The target is a BlaI/MecI/CopY family transcriptional regulator from Bacteroidales.

Target sequence: MEEITKAQEEILRALWEVKEGAVSDVLNNLPDPKPAYTTVATVIKVLERKGYVSHKTYGKTHVFFRK

Starting minibinder: GEEEVAEFRFDDITLIIRFDDDNRLNLTLDMNGDRLTITMPAKNRDIFERLIEIVKEGIEEGRDPEDILTYLALELDKLKKEDDDITIEFDDD

Predicted structure:
Amino acid sequence: MEEITKAQEEILRALWEVKEGAVSDVLNNLPDPKPAYTTVATVIKVLERKGYVSHKTYGKTHVFFRK
Amino acid sequence: GEEEVAEFRFDDITLIIRFDDDNRLNLTLDMNGDRLTITMPAKNRDIFERLIEIVKEGIEEGRDPEDILTYLALELDKLKKEDDDITIEFDDD
Repeated sequence: MEEITKAQEEILRALWEVKEGAVSDVLNNLPDPKPAYTTVATVIKVLERKGYVSHKTYGKTHVFFRK
Repeated sequence: GEEEVAEFRFDDITLIIRFDDDNRLNLTLDMNGDRLTITMPAKNRDIFERLIEIVKEGIEEGRDPEDILTYLALELDKLKKEDDDITIEFDDD
């Protein structure tokens, strides 16, 4: 669980800060200048594939949280 | 118009490359139904080919697919800020 990129670490930290959130919640917790929504969404899914993140679905919205 | 399509698979990720007659270049990464799609005009062919090369080099170097995708996403973020004609879409399943 030790080899993640700096960008991946930043998004994990933001997710920890918000406890759980949609992509936009994570994005809003990142420092300026903020990355694009699609960048954050992509890295969140990467972290999910790596096993660091999971989600719950409420209607059409995915709410992500750290495992 | 006519399309040229190439497809590459690594792990459970599929890279689909399309060149169409409308002078548009399309790169799609399908991650088990989640799709990152990059579209740009043919004038940006050098940038498009650079993105493909980043993916190919990462694969050849034995990098984890996840780290290749993260690097690609970061490069696209920079390019999008410099060129409004590049469209990036993420569609999660």

Every structure and every verdict on binding here comes from computation, with no experimental measurement behind it.

The first mutant carries Ile13Asp, Asp92Ser and Asp93Gln. Binder Ile13, on strand 2, rests against target Arg49, while the two tail aspartates only graze target His62. It scores below the starting design, which stays the baseline. No reliable pose emerges. Losing the nonpolar surface against the arginine may matter, but that cannot be separated from the tail replacements.

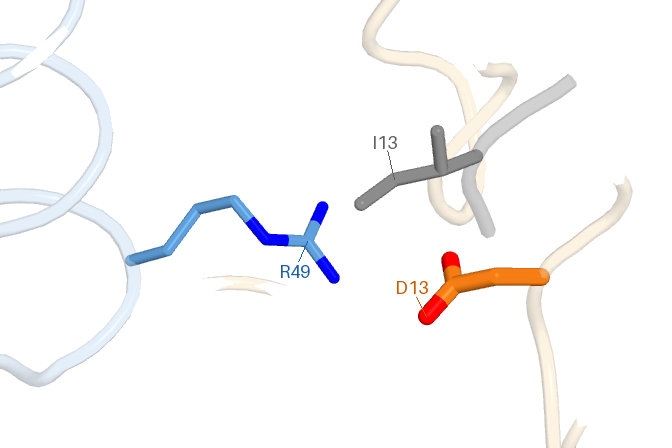
Ile13Asp beside target Arg49, with the old side chain gray, the new one orange and the target blue. These views use one predicted model apiece and draw its polar contacts as dashes; the text counts only contacts that most of the models share.

Next come Asp77Trp, Lys81Met and Glu89Leu. On binder helix 2, Asp77 touches target Pro35 and hydrogen-bonds to target Thr39 and the Ala36 backbone. Binder Lys81 and Glu89 just brush target Lys34 and Thr38, respectively. The combination is predicted to be strongly deleterious, and the binder cannot be placed with confidence. Tryptophan is the likeliest culprit, since it cannot accept hydrogen bonds as the compact carboxylate does.

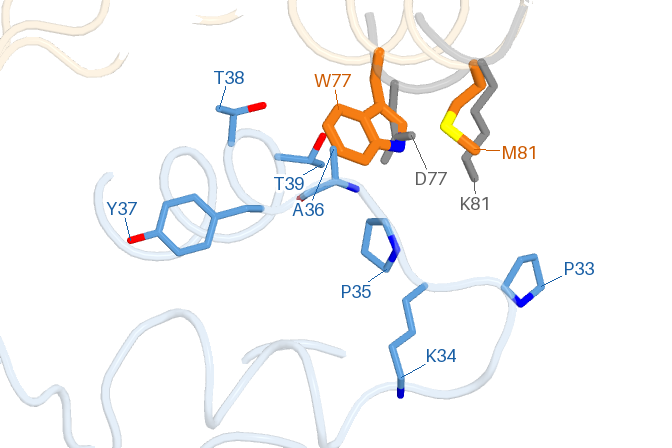
Asp77Trp and Lys81Met laid onto the baseline pose, alongside target Pro33 through Thr39.

Arg63Lys changes a binder loop residue with no lasting target contact. This mutant scores about level with the baseline and is not kept. The lysine also stays clear of the target, so a swap that preserves charge presumably has little to disturb.

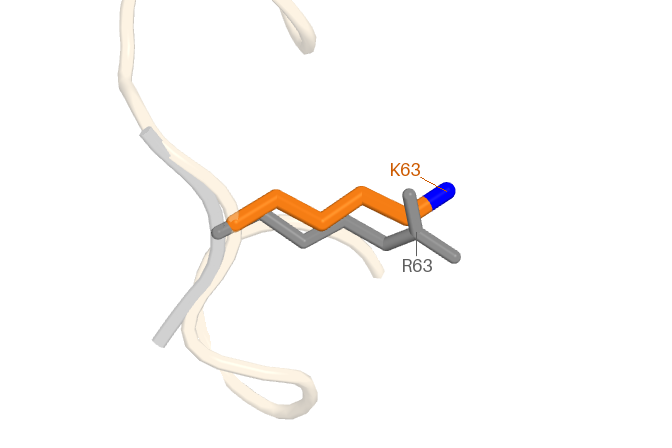
Arg63Lys, with no target residue near enough to draw.

Ala73Leu, Leu74Arg and Phe90Glu arrive together. Binder Ala73 and Leu74, on helix 2, touch target Thr42 and Ala7, respectively, and Phe90, on strand 5, lies across target Thr38, Ala41 and Lys45. The mutant scores far below the baseline. With no trustworthy pose, crowding at position 73 and charge at formerly nonpolar contacts are both possible explanations.

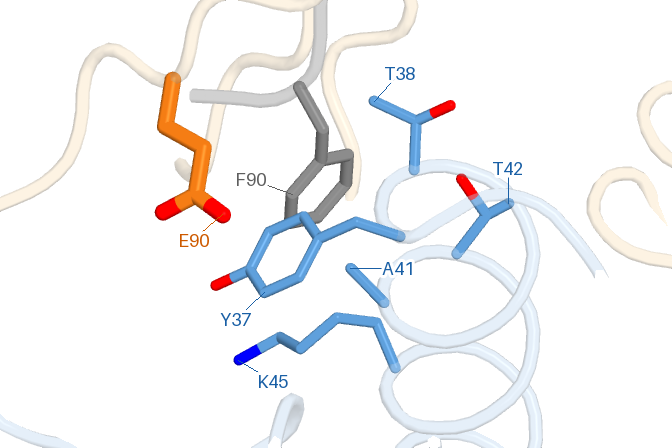
Phe90Glu laid onto the baseline pose near target Thr38, Ala41, Thr42 and Lys45.

Now take Gly58Ala, Glu66Asp and Leu74Tyr. Binder Gly58, in helix 1, is off the interface. On helix 2, Glu66 lies against target Val46, Arg49 and Lys50, forming a salt bridge with the arginine, and binder Leu74 touches target Ala7. This set is predicted to be beneficial, and all three replacements enter the baseline.

Binder Tyr74 keeps the target Ala7 contact and extends to Pro35 and Thr39. Binder Asp66 retains the salt bridge, though it sits near the like charge of target Glu2. Elsewhere, binder Asp64 pairs with target Lys50, binder Leu69 meets target Thr42, and binder Ala73 gains a backbone hydrogen bond to target Thr39. Broader coverage by the aromatic ring is an appealing explanation, but no replacement is isolated here.

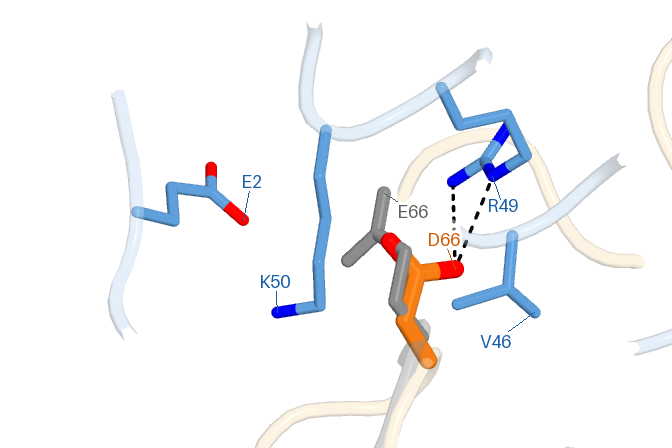
Glu66Asp among target Glu2, Val46, Arg49 and Lys50.

Thr70Val alters a binder helix 2 residue that touches and hydrogen-bonds to target Gln8. On its own, it scores far below the baseline. The valine contacts target Val43 and Val46 instead, and binder Asp67 loses touch with target Thr5. Threonine and valine are nearly the same size, so the hydroxyl's bond to the glutamine is probably worth more than the new hydrophobic packing.

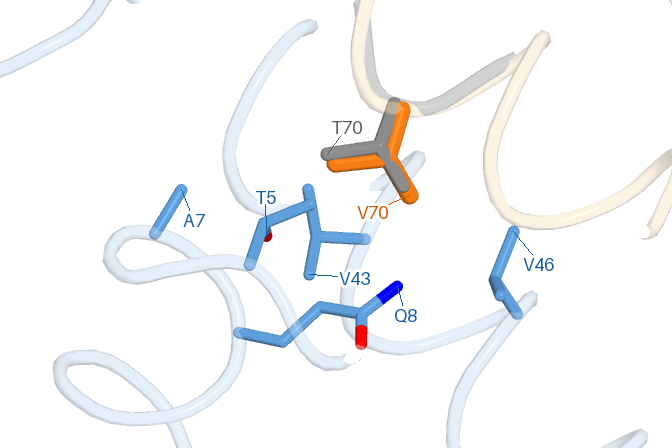
Thr70Val with target Thr5, Ala7, Gln8, Val43 and Val46.

One helical turn along is Ala73Gln. The binder's alanine nestles against target Thr39 and Thr42, with a backbone hydrogen bond to the former. The replacement is predicted to be strongly deleterious. Glutamine does hydrogen-bond to target Thr42 and the Thr38 backbone, but the original bond disappears, as does the contact between binder Asp66 and target Lys50. A larger side chain here may keep the helix from seating closely.

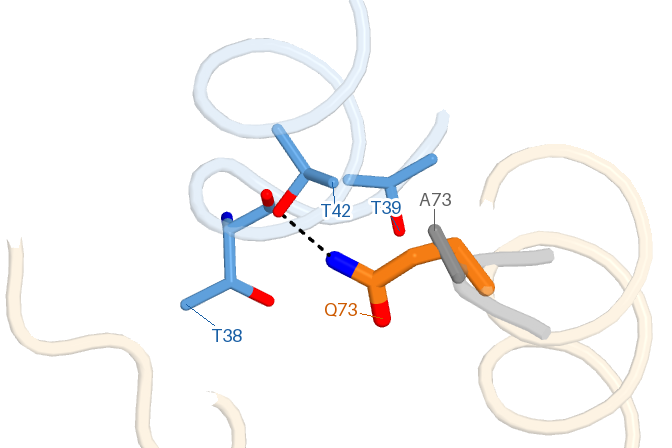
Ala73Gln next to target Thr38, Thr39 and Thr42.

Another mutant combines Asn26Arg, Asp64Ser and Asp66Glu. Binder Asn26, on strand 3, makes no stable contact. Binder Asp64, in a loop, pairs with target Lys50, and binder Asp66 pairs with target Arg49 while touching Val46 and Lys50. The result scores below the baseline. The glutamate reproduces the old contacts, whereas neither the new serine nor the new arginine engages the target. The lost loop salt bridge is a plausible cost, though binder Phe90 also slips off target Thr38.

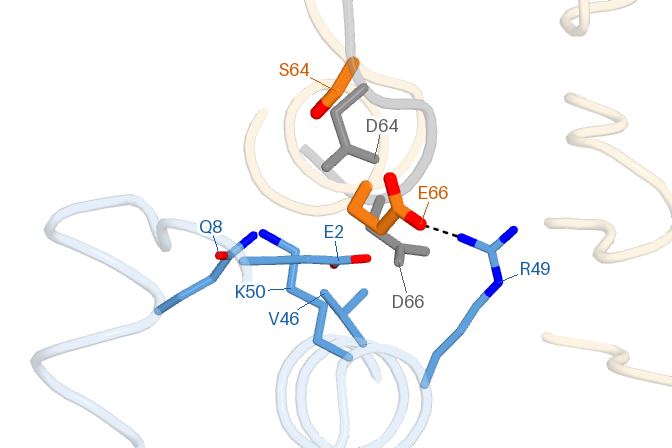
Asp66Glu and Asp64Ser near target Glu2, Val46, Arg49 and Lys50.

Asp67Thr acts on a binder helix 2 residue that touches target Thr5, hydrogen-bonds to Gln8 and forms a salt bridge with Lys50. It scores far below the baseline, leaving no dependable pose. Threonine is uncharged, branched and less comfortable in helices, so it may fail to sustain that polar network.

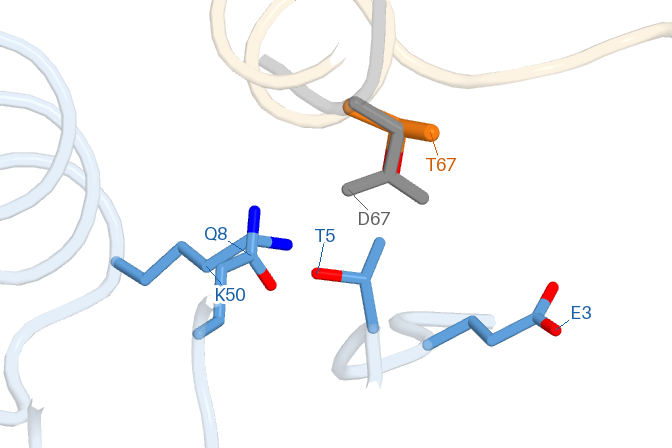
Asp67Thr with target Glu3, Thr5, Gln8 and Lys50.

Consider Asp11Glu, Tyr74Glu and Lys81Trp. The binder's loop residue Asp11 pairs with target Arg49, its Tyr74 covers target Ala7, Pro35 and Thr39, and its Lys81 skims target Lys34. Together the replacements are predicted to be deleterious. Binder Glu11 keeps the salt bridge, but Glu74 and Trp81 find no lasting partner. The pose shifts, separating binder Asp64 from target Lys50. A carboxylate is probably a poor substitute for a ring on this largely nonpolar patch.

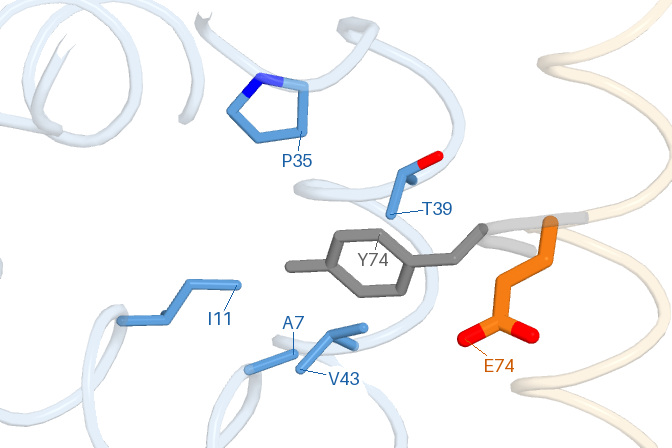
Tyr74Glu facing target Ala7, Ile11, Pro35, Thr39 and Val43.

Asp77Glu, Glu89Pro and Phe90Leu follow. Binder Asp77 sits against target Pro35 and Ala36, hydrogen-bonding to the Ala36 backbone and Thr39. On strand 5, binder Glu89 grazes target Thr38, and binder Phe90 spans target Thr38, Ala41 and Lys45. This mutant scores far below the baseline, and its placement is uncertain. The longer acid could miss its partners, proline could distort the strand, and leucine offers less surface than phenylalanine.

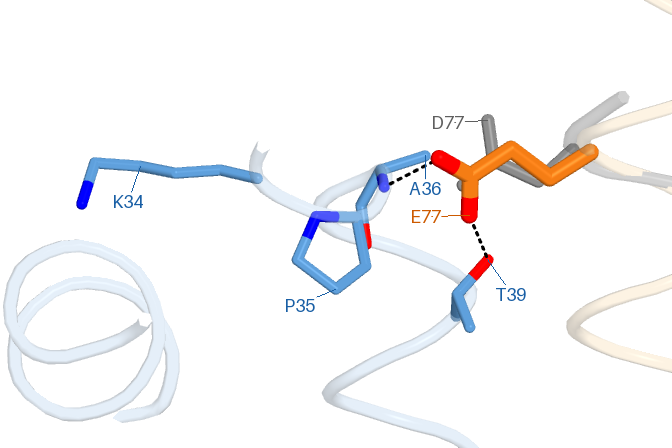
Asp77Glu beside target Lys34, Pro35, Ala36 and Thr39.

Ile13Val, Leu36Ile and Phe90Met all lie on binder strands. Ile13 leans on target Arg49, binder Leu36 scarcely reaches target Thr38 and Thr42, and binder Phe90 covers target Thr38, Ala41 and Lys45. The trio is predicted to be strongly deleterious. Binder Ile36 now packs against target Thr42, but the valine loses contact and the methionine holds only target Ala41. Staying hydrophobic seems insufficient when reach and shape change.

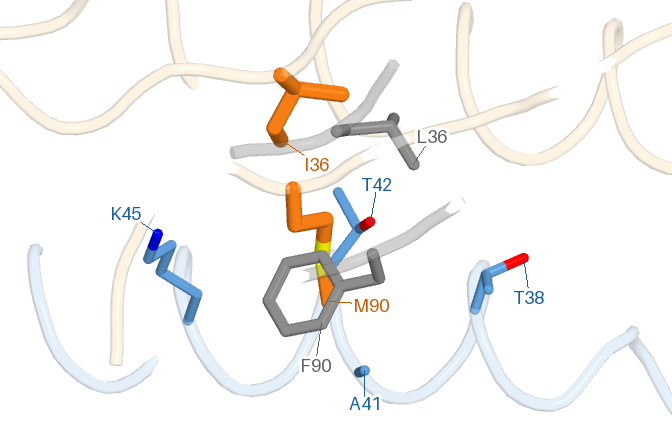
Phe90Met and Leu36Ile with target Thr38, Ala41, Thr42 and Lys45.

Asn32Asp changes a binder loop residue in glancing contact with target Arg49. It scores above the baseline and is carried forward. The aspartate itself only brushes target Lys45, but neighbouring binder Met31 now packs against that lysine and makes a backbone hydrogen bond to it. Binder Asp66 also gains packing against target Arg49.

In exchange, binder Asp67 loses its salt bridge, Ala73 its backbone hydrogen bond, and Leu69 its contact with target Thr42. Extra negative charge near the target's basic side chains may draw this edge of the binder closer.

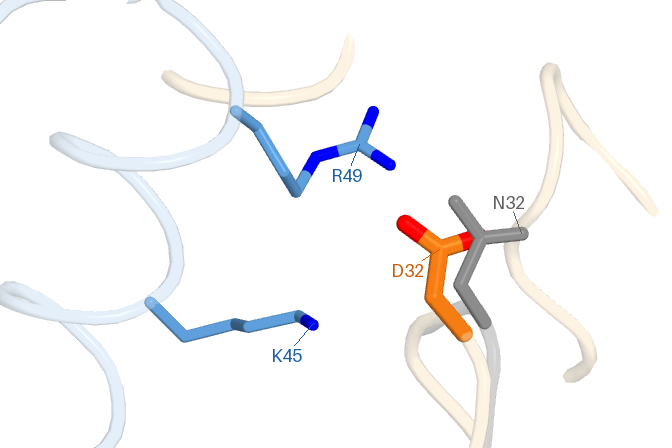
Asn32Asp near target Lys45 and Arg49.

On that baseline come Asp66Glu, Leu69Ala and Lys78Arg, all in binder helix 2. Asp66 touches target Val46 and now pairs with both Arg49 and Lys50. Binder Leu69 also meets target Val46, while binder Lys78 has no regular partner. The mutant scores below the baseline. The glutamate keeps only the arginine salt bridge, the alanine hardly reaches the target, and binder Arg78 stays unengaged. Thinner packing and altered charge pairing could both contribute.

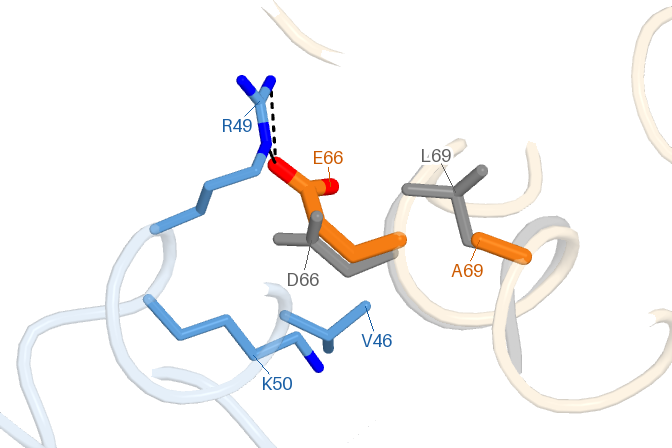
Asp66Glu and Leu69Ala against target Val46, Arg49 and Lys50.

Met31Phe, Tyr74Gln and Phe90Met make up the next mutant. Binder Met31, on strand 3, contacts target Thr42 and Lys45. The tyrosine covers target Ala7, Pro35 and Thr39, and the phenylalanine now lies over target Thr38, Ala41 and Thr42. The set is predicted to be strongly deleterious. No convincing pose is available to explain it, though removing both existing rings may strip away too much packing.

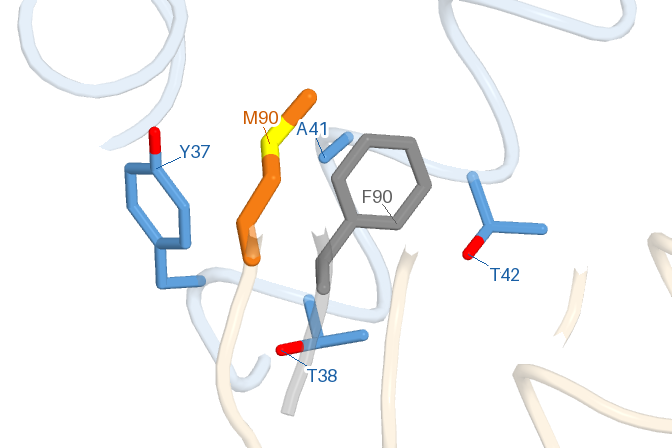
Phe90Met with target Tyr37, Thr38, Ala41 and Thr42.

Then there are Glu3Ser, Asp11Arg and Tyr74Met. Binder Glu3, on strand 1, is outside the interface, binder Asp11 pairs with target Arg49, and the tyrosine spans target Ala7, Pro35 and Thr39. This combination scores far below the baseline. Neither the serine nor the new arginine holds a contact, and the methionine reaches only target Ala7. Reversing a charge beside a basic patch and shrinking the covered surface are both likely costs.

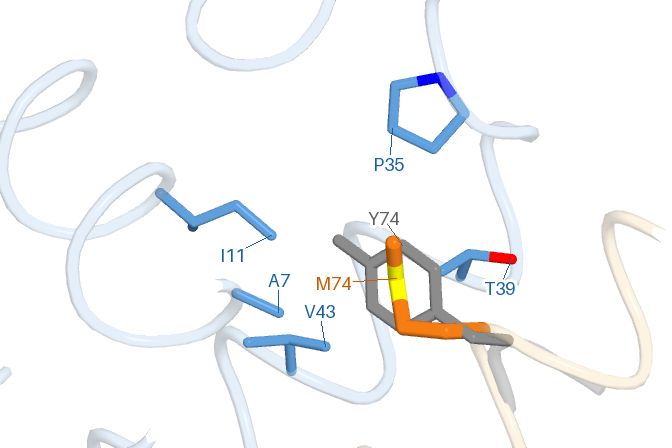
Tyr74Met near target Ala7, Ile11, Pro35, Thr39 and Val43.

Ile13Glu, Ile88Thr and Phe90His again involve the binder's strands. Ile13 rests on target Arg49, binder Ile88 on target Thr38, and binder Phe90 on target Thr38, Ala41 and Thr42. The mutant is predicted to be strongly deleterious. The glutamate forms a salt bridge with target Arg49, but binder Asp11 loses its own. The threonine hydrogen-bonds to target Thr38, while the histidine merely grazes target Ala41. The new polar bonds apparently do not repay the lost packing.

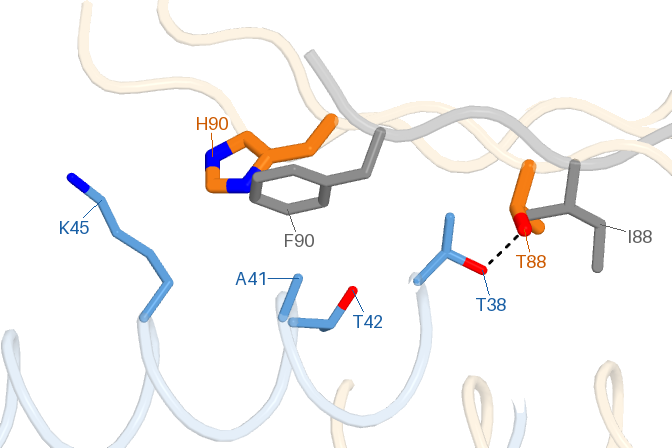
Phe90His and Ile88Thr beside target Thr38, Ala41, Thr42 and Lys45.

The best design overall is therefore the start plus Asn32Asp, Gly58Ala, Glu66Asp and Leu74Tyr. It scores far above the starting design, and its interface is predicted with confidence.

Final minibinder: GEEEVAEFRFDDITLIIRFDDDNRLNLTLDMDGDRLTITMPAKNRDIFERLIEIVKEAIEEGRDPDDILTYLAYELDKLKKEDDDITIEFDDD

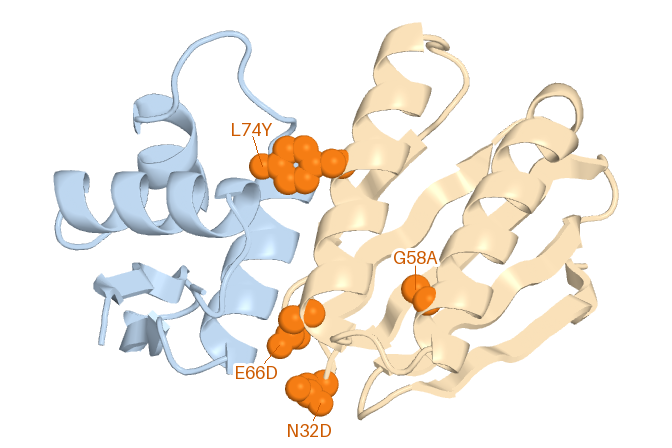
The whole final complex, with the target pale blue, the binder pale orange and side chains that differ from the start as orange spheres.

Against this target, the predictions favor acidic side chains around its Lys45, Arg49 and Lys50. Binder Asp11, Asp34, Asp64 and Asp66 supply the salt bridges, and nearby Asp32 is the only replacement predicted to help on its own. Along binder helix 2, they favor short polar groups: Asp67 and Thr70 for target Gln8, and binder Asp77 for target Thr39 and the Ala36 backbone. Binder position 73 appears to need a small residue such as alanine.

For packing, the predictions favor aromatic rings, with binder Tyr74 over target Ala7, Pro35 and Thr39, and binder Phe90 over target Thr38, Ala41 and Thr42. Binder Ile13, Met31, Leu69 and Ile88 add nonpolar support.

The clearest things to avoid, each seen in a single replacement, are losing the carboxylate at binder position 67, removing the hydroxyl at 70 and enlarging 73. Less certainly, because the replacements come in groups, the predictions also disfavor giving up either ring, replacing binder Ile13, lengthening Asp66 or Asp77, and putting a positive charge at position 11.